User: The target is an acetoacetate decarboxylase family protein from Phytoactinopolyspora.

Target sequence: MRHETEYPAPHFVSPTARGYVYAGYSIDAPAHAPFVRRSPRRMQAVDTLGELQDQLRDLPEVASTTLFQAVLMPPIPGSPRHDLLMLVQTADVAHTRAVSEQIQGTGPPPSMLLHAVNTHRIGDTEADMSGTFLFNHFSGPDAGTATSTWKAVTGWYTSKTGVDNSTLLEVEGESPFAIVNYVRLPGGAPGFLANQLGRPSFHRFVRPRLKDNDVRPMPLFYRAIKHTTGGPGRTQR

Starting minibinder: QKYTPSELFRLLAEIARRIKELARRIANDDDDDDDSDEYSSELSSIFSLLSSLSDDSSAVQAVFQLFFRFFFFS

This is the structural model for those sequences.
């Protein structure tokens, strides 16, 4: 018996050649509620990390940095509690470790540090840095299984939620997460969650495919509070 | 606006009832076309109401955890 695809696959564009360093900071995250309150400790960390972003921007190895501040943190078991997240794109995948060493040696220590590569991409997630970003963390048996499961459900998201972009990051090395997917949302986080969870097709199509492959999503929602671009790209054509 | 402890308890019990009934309706929906936003609108209403309550209360936090556990994780 053939399985029918109910949602057309989106158009995948070429992955970036960037390396990615994901630095998660757990400063003052809520434990049991999804809402993120004002925190003087987090505001101090934002200032310190903003200075680190300026230092990283000056390195030829760094293409961009973005500091994300959480706006909604669903209290899902196993979910990371990164109320601040810095995403650094390196000029080349070979540069991620040198950059992560700088991050670890300067400023507050991250609670989590991941090295990743972009393997699949829809549209351009960073075409507009204003608005709400979803960082969906997936645990799974391995990156290949998590990626193929993500590919199997992504057509539902582009068909039903109005999302037109996504950047899939495969995490290298030992990590509780196999992949991290980040997306610029067309609207706010509460509306996106309600539109997702309130569709019977999410529960009939998306959730079973995740469960059958032991792939567990842990979404966090952010806004970008500081985005820097480094020197001109160093890669020659 | 503030609620007395007994008013908050009754409101949270009603919200929990709405969450369970909505989950039952979604699970049993046999509509071929899920372009309707009726469930999304009800979820948004529940979420907005929860967000308007004080999150200093462990009872409010427990209802939030029920919401996400029921609809997302389980």

Reply: Every structure and binding verdict here is a prediction from a modelled interface, not a measurement.

User: The first mutant carries F70E, F73T and S74N, at the binder's C-terminus. F70 grazes the target's R207, F73 rests on its I76 and P77, and S74 makes a backbone hydrogen bond to R207. Would these mutations hurt binding?

Reply: No, they should help, and this mutant becomes the reference. T73 keeps I76, while E70, N74 and the binder's F72 form backbone hydrogen bonds with R207. A more polar tail may suit that arginine, though no single mutation can be credited.

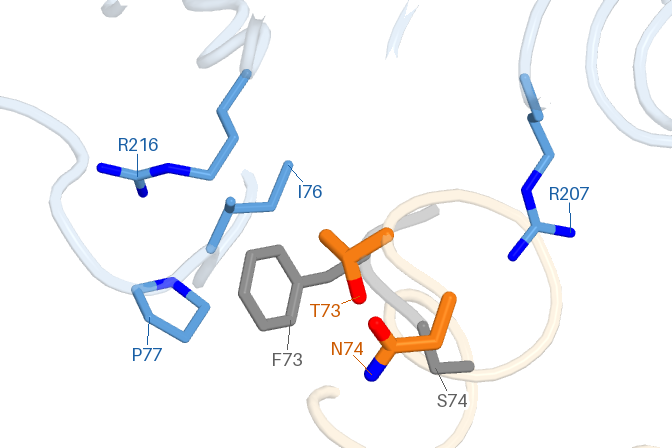
F73T and S74N near the target's I76, P77 and R207, with old side chains gray, new ones orange and target residues blue. Dashes in these pictures mark polar contacts in a single prediction; only those that persist from model to model count as bonds in the text.

User: How would D34G, F64W and F72G change engagement? Loop residue D34 pairs with the target's K160 and R199 and hydrogen-bonds to S201. In helix 3, F64 lies against the target's P34 and F35, and F72 against I76, L197, P217 and P219.

Reply: Predicted engagement is about the same, so the reference stays. G34 lets go, W64 keeps both partners, and G72 retains only the backbone bond to R207. The binder's D35 picks up R199, perhaps compensating, but the contacts don't explain why losing F72's ring costs so little.

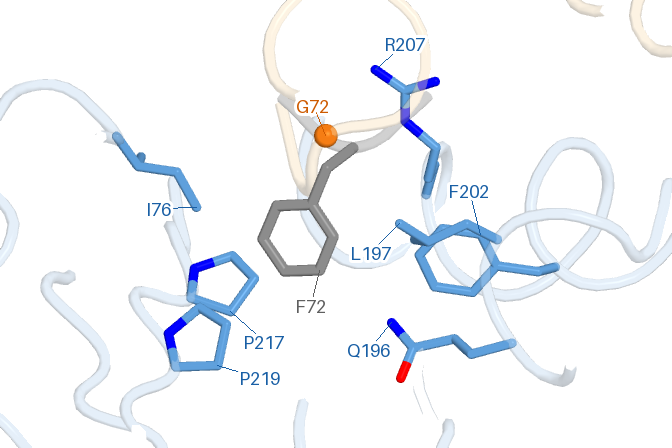
F72G near the target's I76, L197, P217 and P219.

User: True or false: D34V alone, replacing that same partner of the target's K160, R199 and S201, would favor binding.

Reply: False; predicted binding hardly moves, and the reference stands. V34 makes no lasting contact, but the binder's D32 leaves the target's R204 and takes over K160, R199 and S201. Aspartates in this loop seem able to substitute for one another.

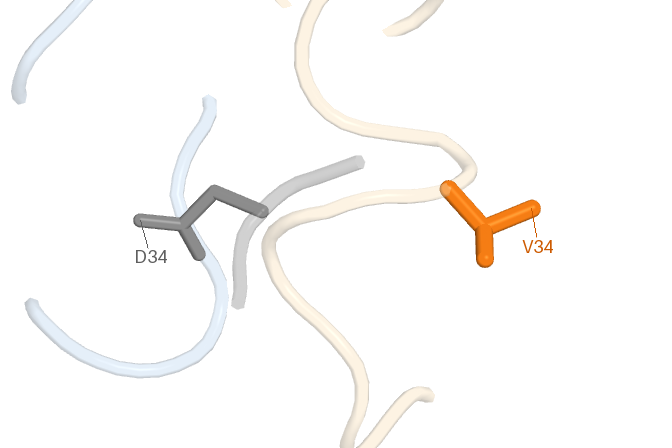
D34V, with the old binder laid onto the new pose and no target residue close enough to draw.

User: Would S51D, F64H and E70R hurt? S51 in helix 2 touches the target's F35, F64 covers its P34 and F35, and E70 has the backbone bond to R207.

Reply: No, likely no real effect, and they aren't kept. D51 gains a salt bridge to the target's R37 as the binder's D56 loses one. H64 covers A33, P34 and F35, and R70 only brushes R207. The gains and losses may simply cancel.

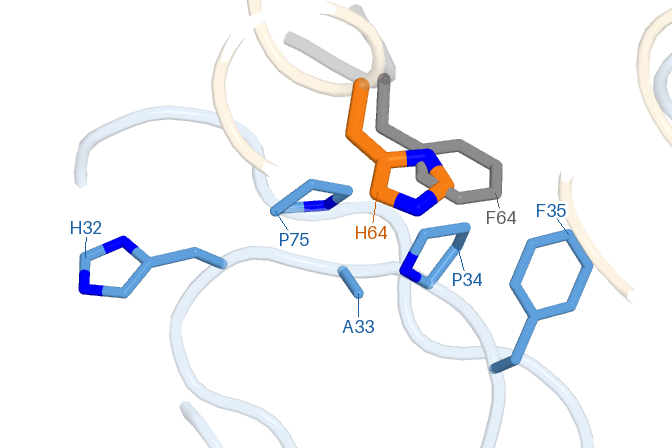
F64H beside the target's A33, P34 and F35.

User: How would D30W, D33E and Q61Y affect engagement? In the loop, D30 skims the target's R204 and D33 has a backbone hydrogen bond to K160. Q61, in helix 3, touches the target's H32.

Reply: Engagement is predicted to stay level, leaving the reference in place. W30 leans on R204, E33 hardly reaches K160, and Y61 spreads across the target's H32, A33, P34 and P75. The added packing brings no net gain, possibly because the binder's D34 loses its salt bridge to R199.

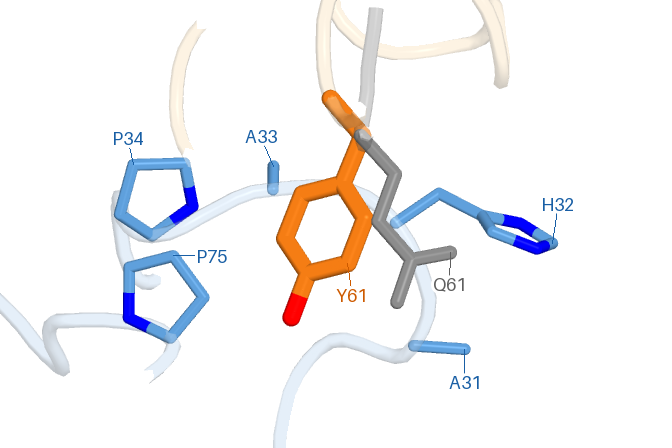
Q61Y alongside the target's H32, A33, P34 and P75.

User: True or false: D32H, F68L and F71V would favor binding. D32 pairs with the target's R204. In helix 3, F68 sits against the target's P74, P75 and L193, and F71 against L197 and H203.

Reply: False; predicted binding falls sharply, and the mutant is dropped. H32 on the binder has no stable partner, L68 reaches only P75, and V71 only L197. Shrinking both rings plausibly leaves this hydrophobic surface poorly covered, though the lost salt bridge may also matter.

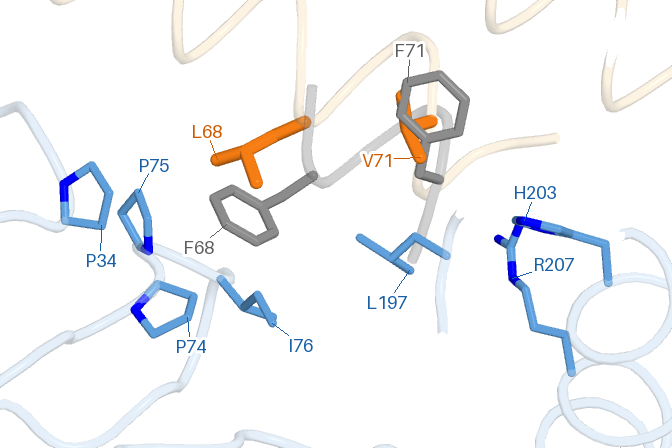
F68L and F71V near the target's P74, P75, L197 and H203.

User: Would F68M, E70V and N74H hurt? F68 has those contacts with the target's P74, P75 and L193, while E70 and N74 make backbone bonds to R207.

Reply: Yes, they're predicted to hurt, so the reference holds. M68 touches the target's P75 and I76, V70 barely meets R207, and H74 moves to K211. Like leucine, methionine at 68 misses P74 and L193, suggesting that the ring's reach matters, although neither replacement comes alone.

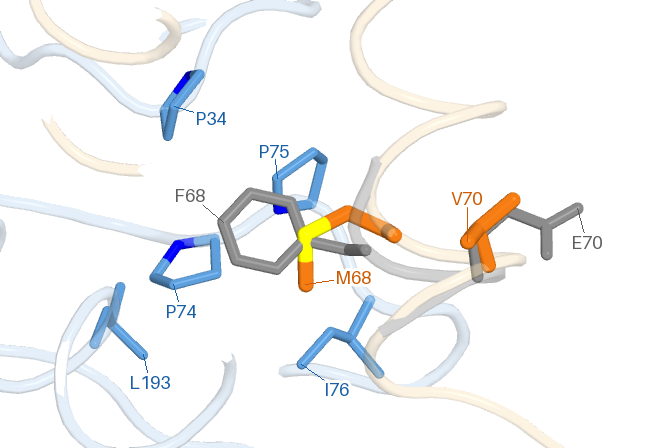
F68M and E70V, with the target's P74, P75, I76 and L193.

User: How would F47V change engagement? F47, in helix 2, nestles among the target's P34, F35, L72 and P190.

Reply: It weakens predicted engagement and isn't kept. V47 manages only a glancing contact with F35. Valine is hydrophobic too, but probably too short to fill this pocket.

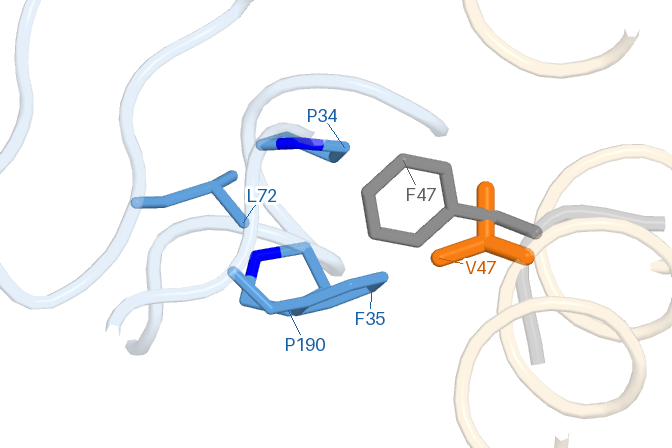
F47V amid the target's P34, F35, L72 and P190.

User: True or false: S36A would favor binding. S36, at the start of helix 2, has no consistent contact with the target.

Reply: True, according to the prediction, and this is the new reference. A36 packs against the target's R199. The binder's D33 now forms salt bridges with K160 and R199, while D34 loses K160 and D32 loses R204. Alanine may suit the aliphatic stem of R199 and steady the helix, helping to position the loop.

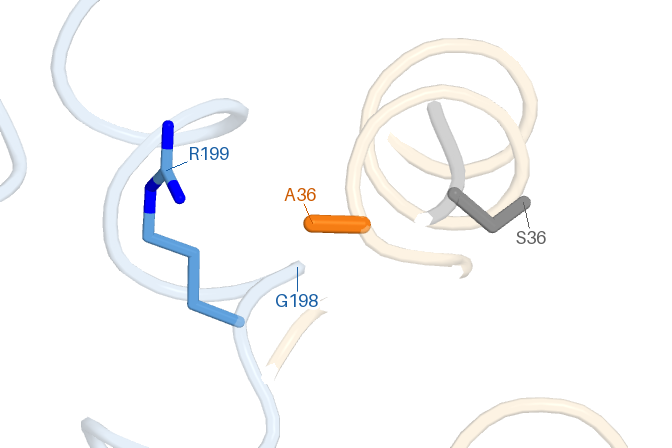
S36A next to the target's G198 and R199.

User: Would Y39K, S40D and D55T hurt? In helix 2, Y39 lies over the target's G198 and P200, and S40 hydrogen-bonds to the backbone of A194. Loop residue D55 pairs with the target's R37.

Reply: Yes, they're predicted to hurt badly, and the reference stays. The model finds no reliable placement for this mutant, so new contacts can't be read. Losing tyrosine's flat cover and a salt bridge could both contribute, but the cause is unresolved.

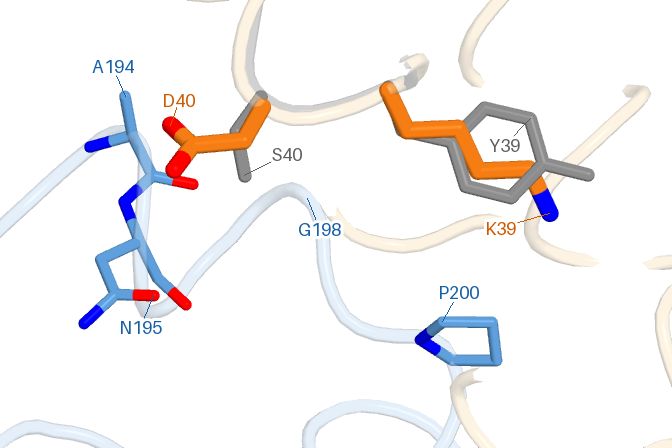
Y39K and S40D, with the target's A194, N195, G198 and P200.

User: How would L43I alter engagement? L43, in helix 2, touches the target's A194 and L197.

Reply: It leaves predicted engagement essentially unchanged, so leucine stays. I43 meets the same residues, which suggests that either branched side chain of this size fits.

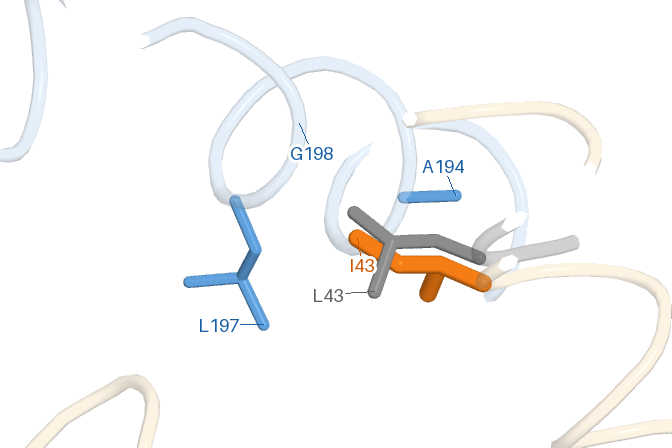
L43I beside the target's A194, L197 and G198.

User: True or false: D30N, A36Q and L43F would favor binding. D30 grazes the target's R204, A36 rests on R199, and L43 on A194 and L197.

Reply: False; they're expected to disfavor it and aren't carried forward. N30 and Q36 keep the same partners, and F43 adds the target's L193. However, the binder's D33 loses R199 and its bond to the backbone of S201. Extra bulk at 36 or 43 may displace the loop.

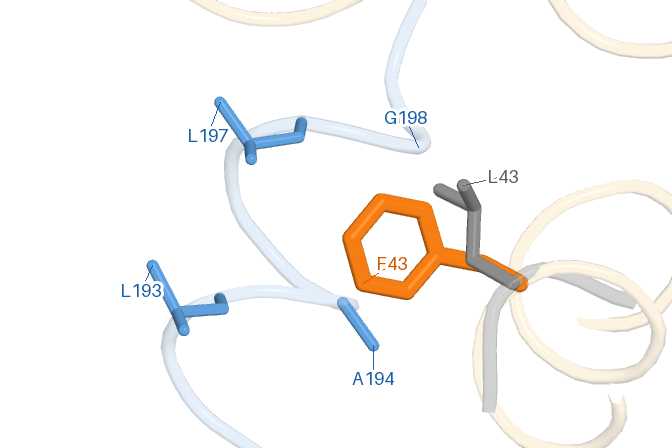
L43F near the target's L193, A194 and L197.

User: Would F47A hurt? In this reference, F47 contacts the target's F35, L72 and P190.

Reply: Yes, the predicted loss is large, and F47 stays. A47 has no dependable contact, and a restored salt bridge from the binder's D32 to the target's R204 doesn't make up for it. Valine does harm here and alanine more, consistent with a pocket that needs a large hydrophobic group.

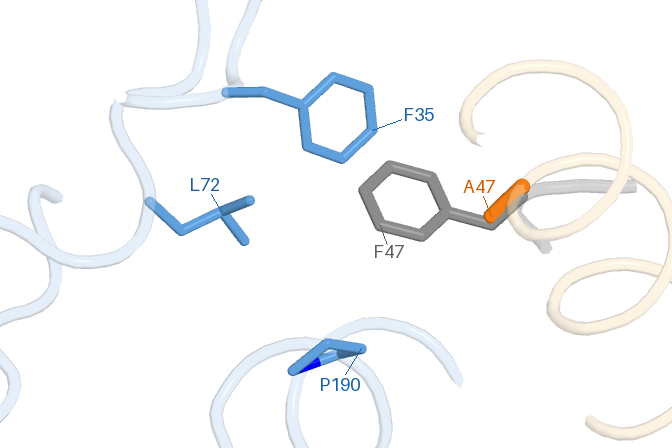
F47A facing the target's F35, L72 and P190.

User: How would F72K change engagement? F72 lies among the target's I76, L197, F202, P217 and P219.

Reply: It weakens engagement in the model, so the reference remains. K72 keeps I76 and makes a backbone bond to R207, but sits near the target's positively charged R216. The binder's T73 and N74 also lose contacts. Since the mutant with glycine here holds level, an ill-placed charge may matter more than the missing ring.

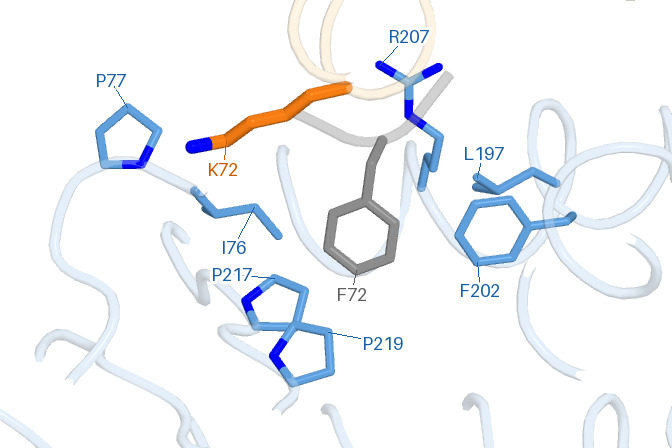
F72K among the target's I76, L197, F202, P217 and P219.

User: True or false: I26Y, F67R and F72M would favor binding. I26, in helix 1, touches the target's P200 and H203. F67, in helix 3, touches L197, and F72 occupies that same hydrophobic patch.

Reply: False; the prediction is far poorer, and the mutant is set aside. No trustworthy binding arrangement emerges. Arginine may be a poor neighbor for the target's L197, but there are no contacts to test that idea or separate the mutations.

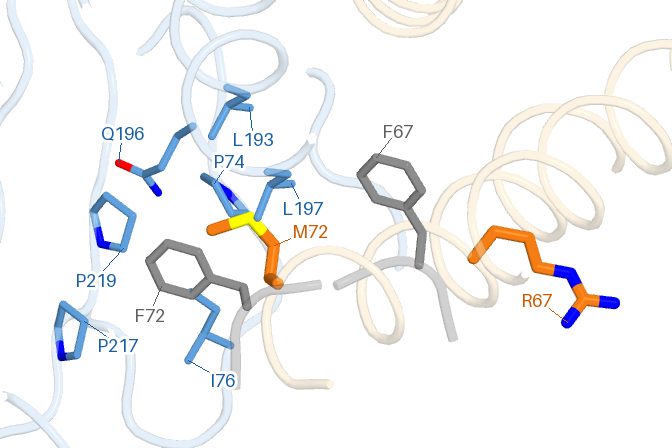
F67R and F72M, with the target's I76, L193, L197 and P217.

User: Would D30W, D33M and F67V hurt? D30 skims the target's R204, D33 pairs with K160 and R199 and hydrogen-bonds to S201, and F67 leans on L197.

Reply: Yes, they're predicted to hurt severely, and the reference is unchanged. W30 still only skims R204, M33 and V67 lose their hold, and the binder's F47 slips off the target's F35 and L72. D30W also appears in a neutral mutant, so losing D33's charge or F67's bulk is the likelier cause.

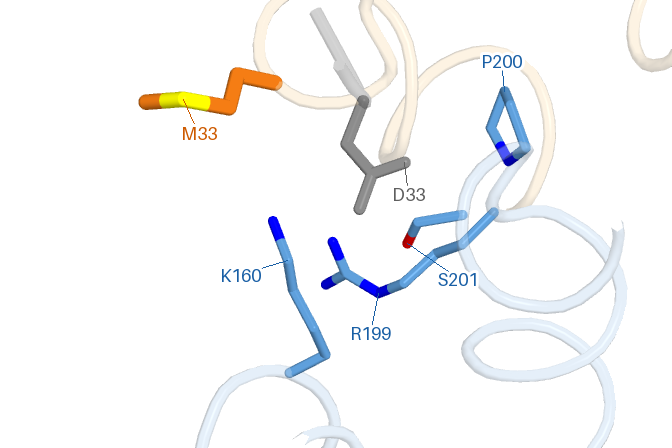
D33M near the target's K160, R199 and S201.

User: How would S40K, F64W and F71L change engagement? S40 bonds to the backbone of the target's A194, F64 covers its A33, P34 and F35, and F71 touches L197 and H203.

Reply: They strengthen predicted engagement, making this mutant the reference. K40 hydrogen-bonds to the target's N195 and packs against R199 despite the like charge. W64 keeps P34 and F35, L71 lightly touches L197, F202, H203 and R207, and the binder's Q65 gains P75. Lysine's reach may help, but none of these mutations is isolated.

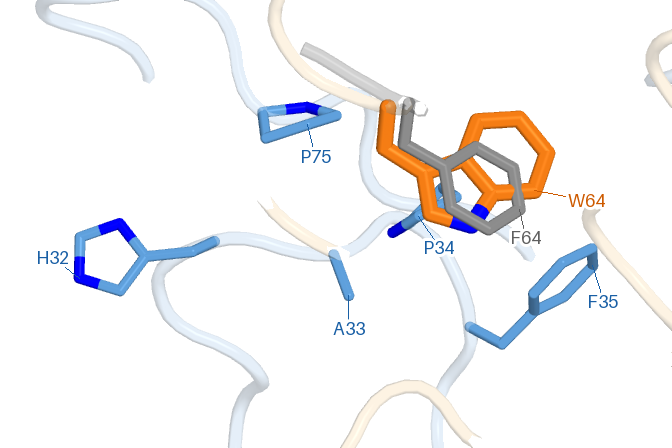
F64W beside the target's A33, P34 and F35.

User: Which design is best overall?

Reply: That last mutant, which is predicted to bind far better than the start. It carries S36A, S40K, F64W, F70E, F71L, F73T and S74N.

Final sequence: QKYTPSELFRLLAEIARRIKELARRIANDDDDDDDADEYKSELSSIFSLLSSLSDDSSAVQAVWQLFFRELFTN

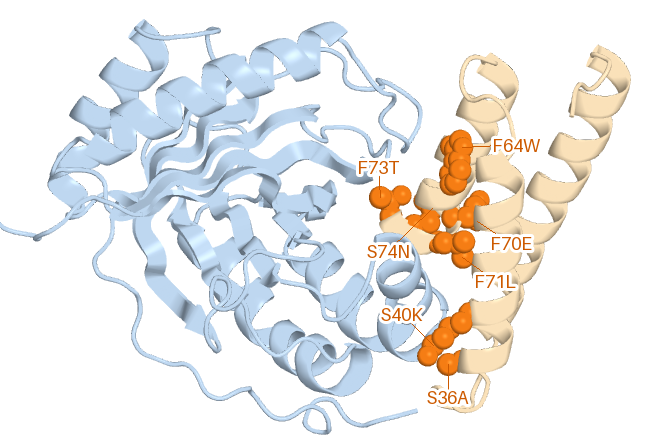
The final complex, with the target pale blue, the binder pale orange and side chains that differ from the start as orange spheres.

User: What does this target want from a binder?

Reply: The predictions favor hydrophobic packing by helices 2 and 3, flanked by an acidic loop. The clearest need is a large side chain at binder position 47, with phenylalanine against the target's F35, L72 and P190. Leucine or isoleucine suits 43, against A194 and L197, and alanine beats serine at 36, beside R199.

Evidence from combined mutations favors F68 over the target's P74, P75 and L193, and keeping I26, Y39 and F67. It also supports an aspartate, here D33, facing the target's K160, R199 and S201, and a polar tail near R207. K40 and L71 work in combination, while position 64 accepts several aromatic rings.

The predictions argue against shrinking 47, placing lysine at 72, or trimming 68 and 71 together. Extra contacts alone, such as those made by Y61 or F43, don't guarantee better predicted binding.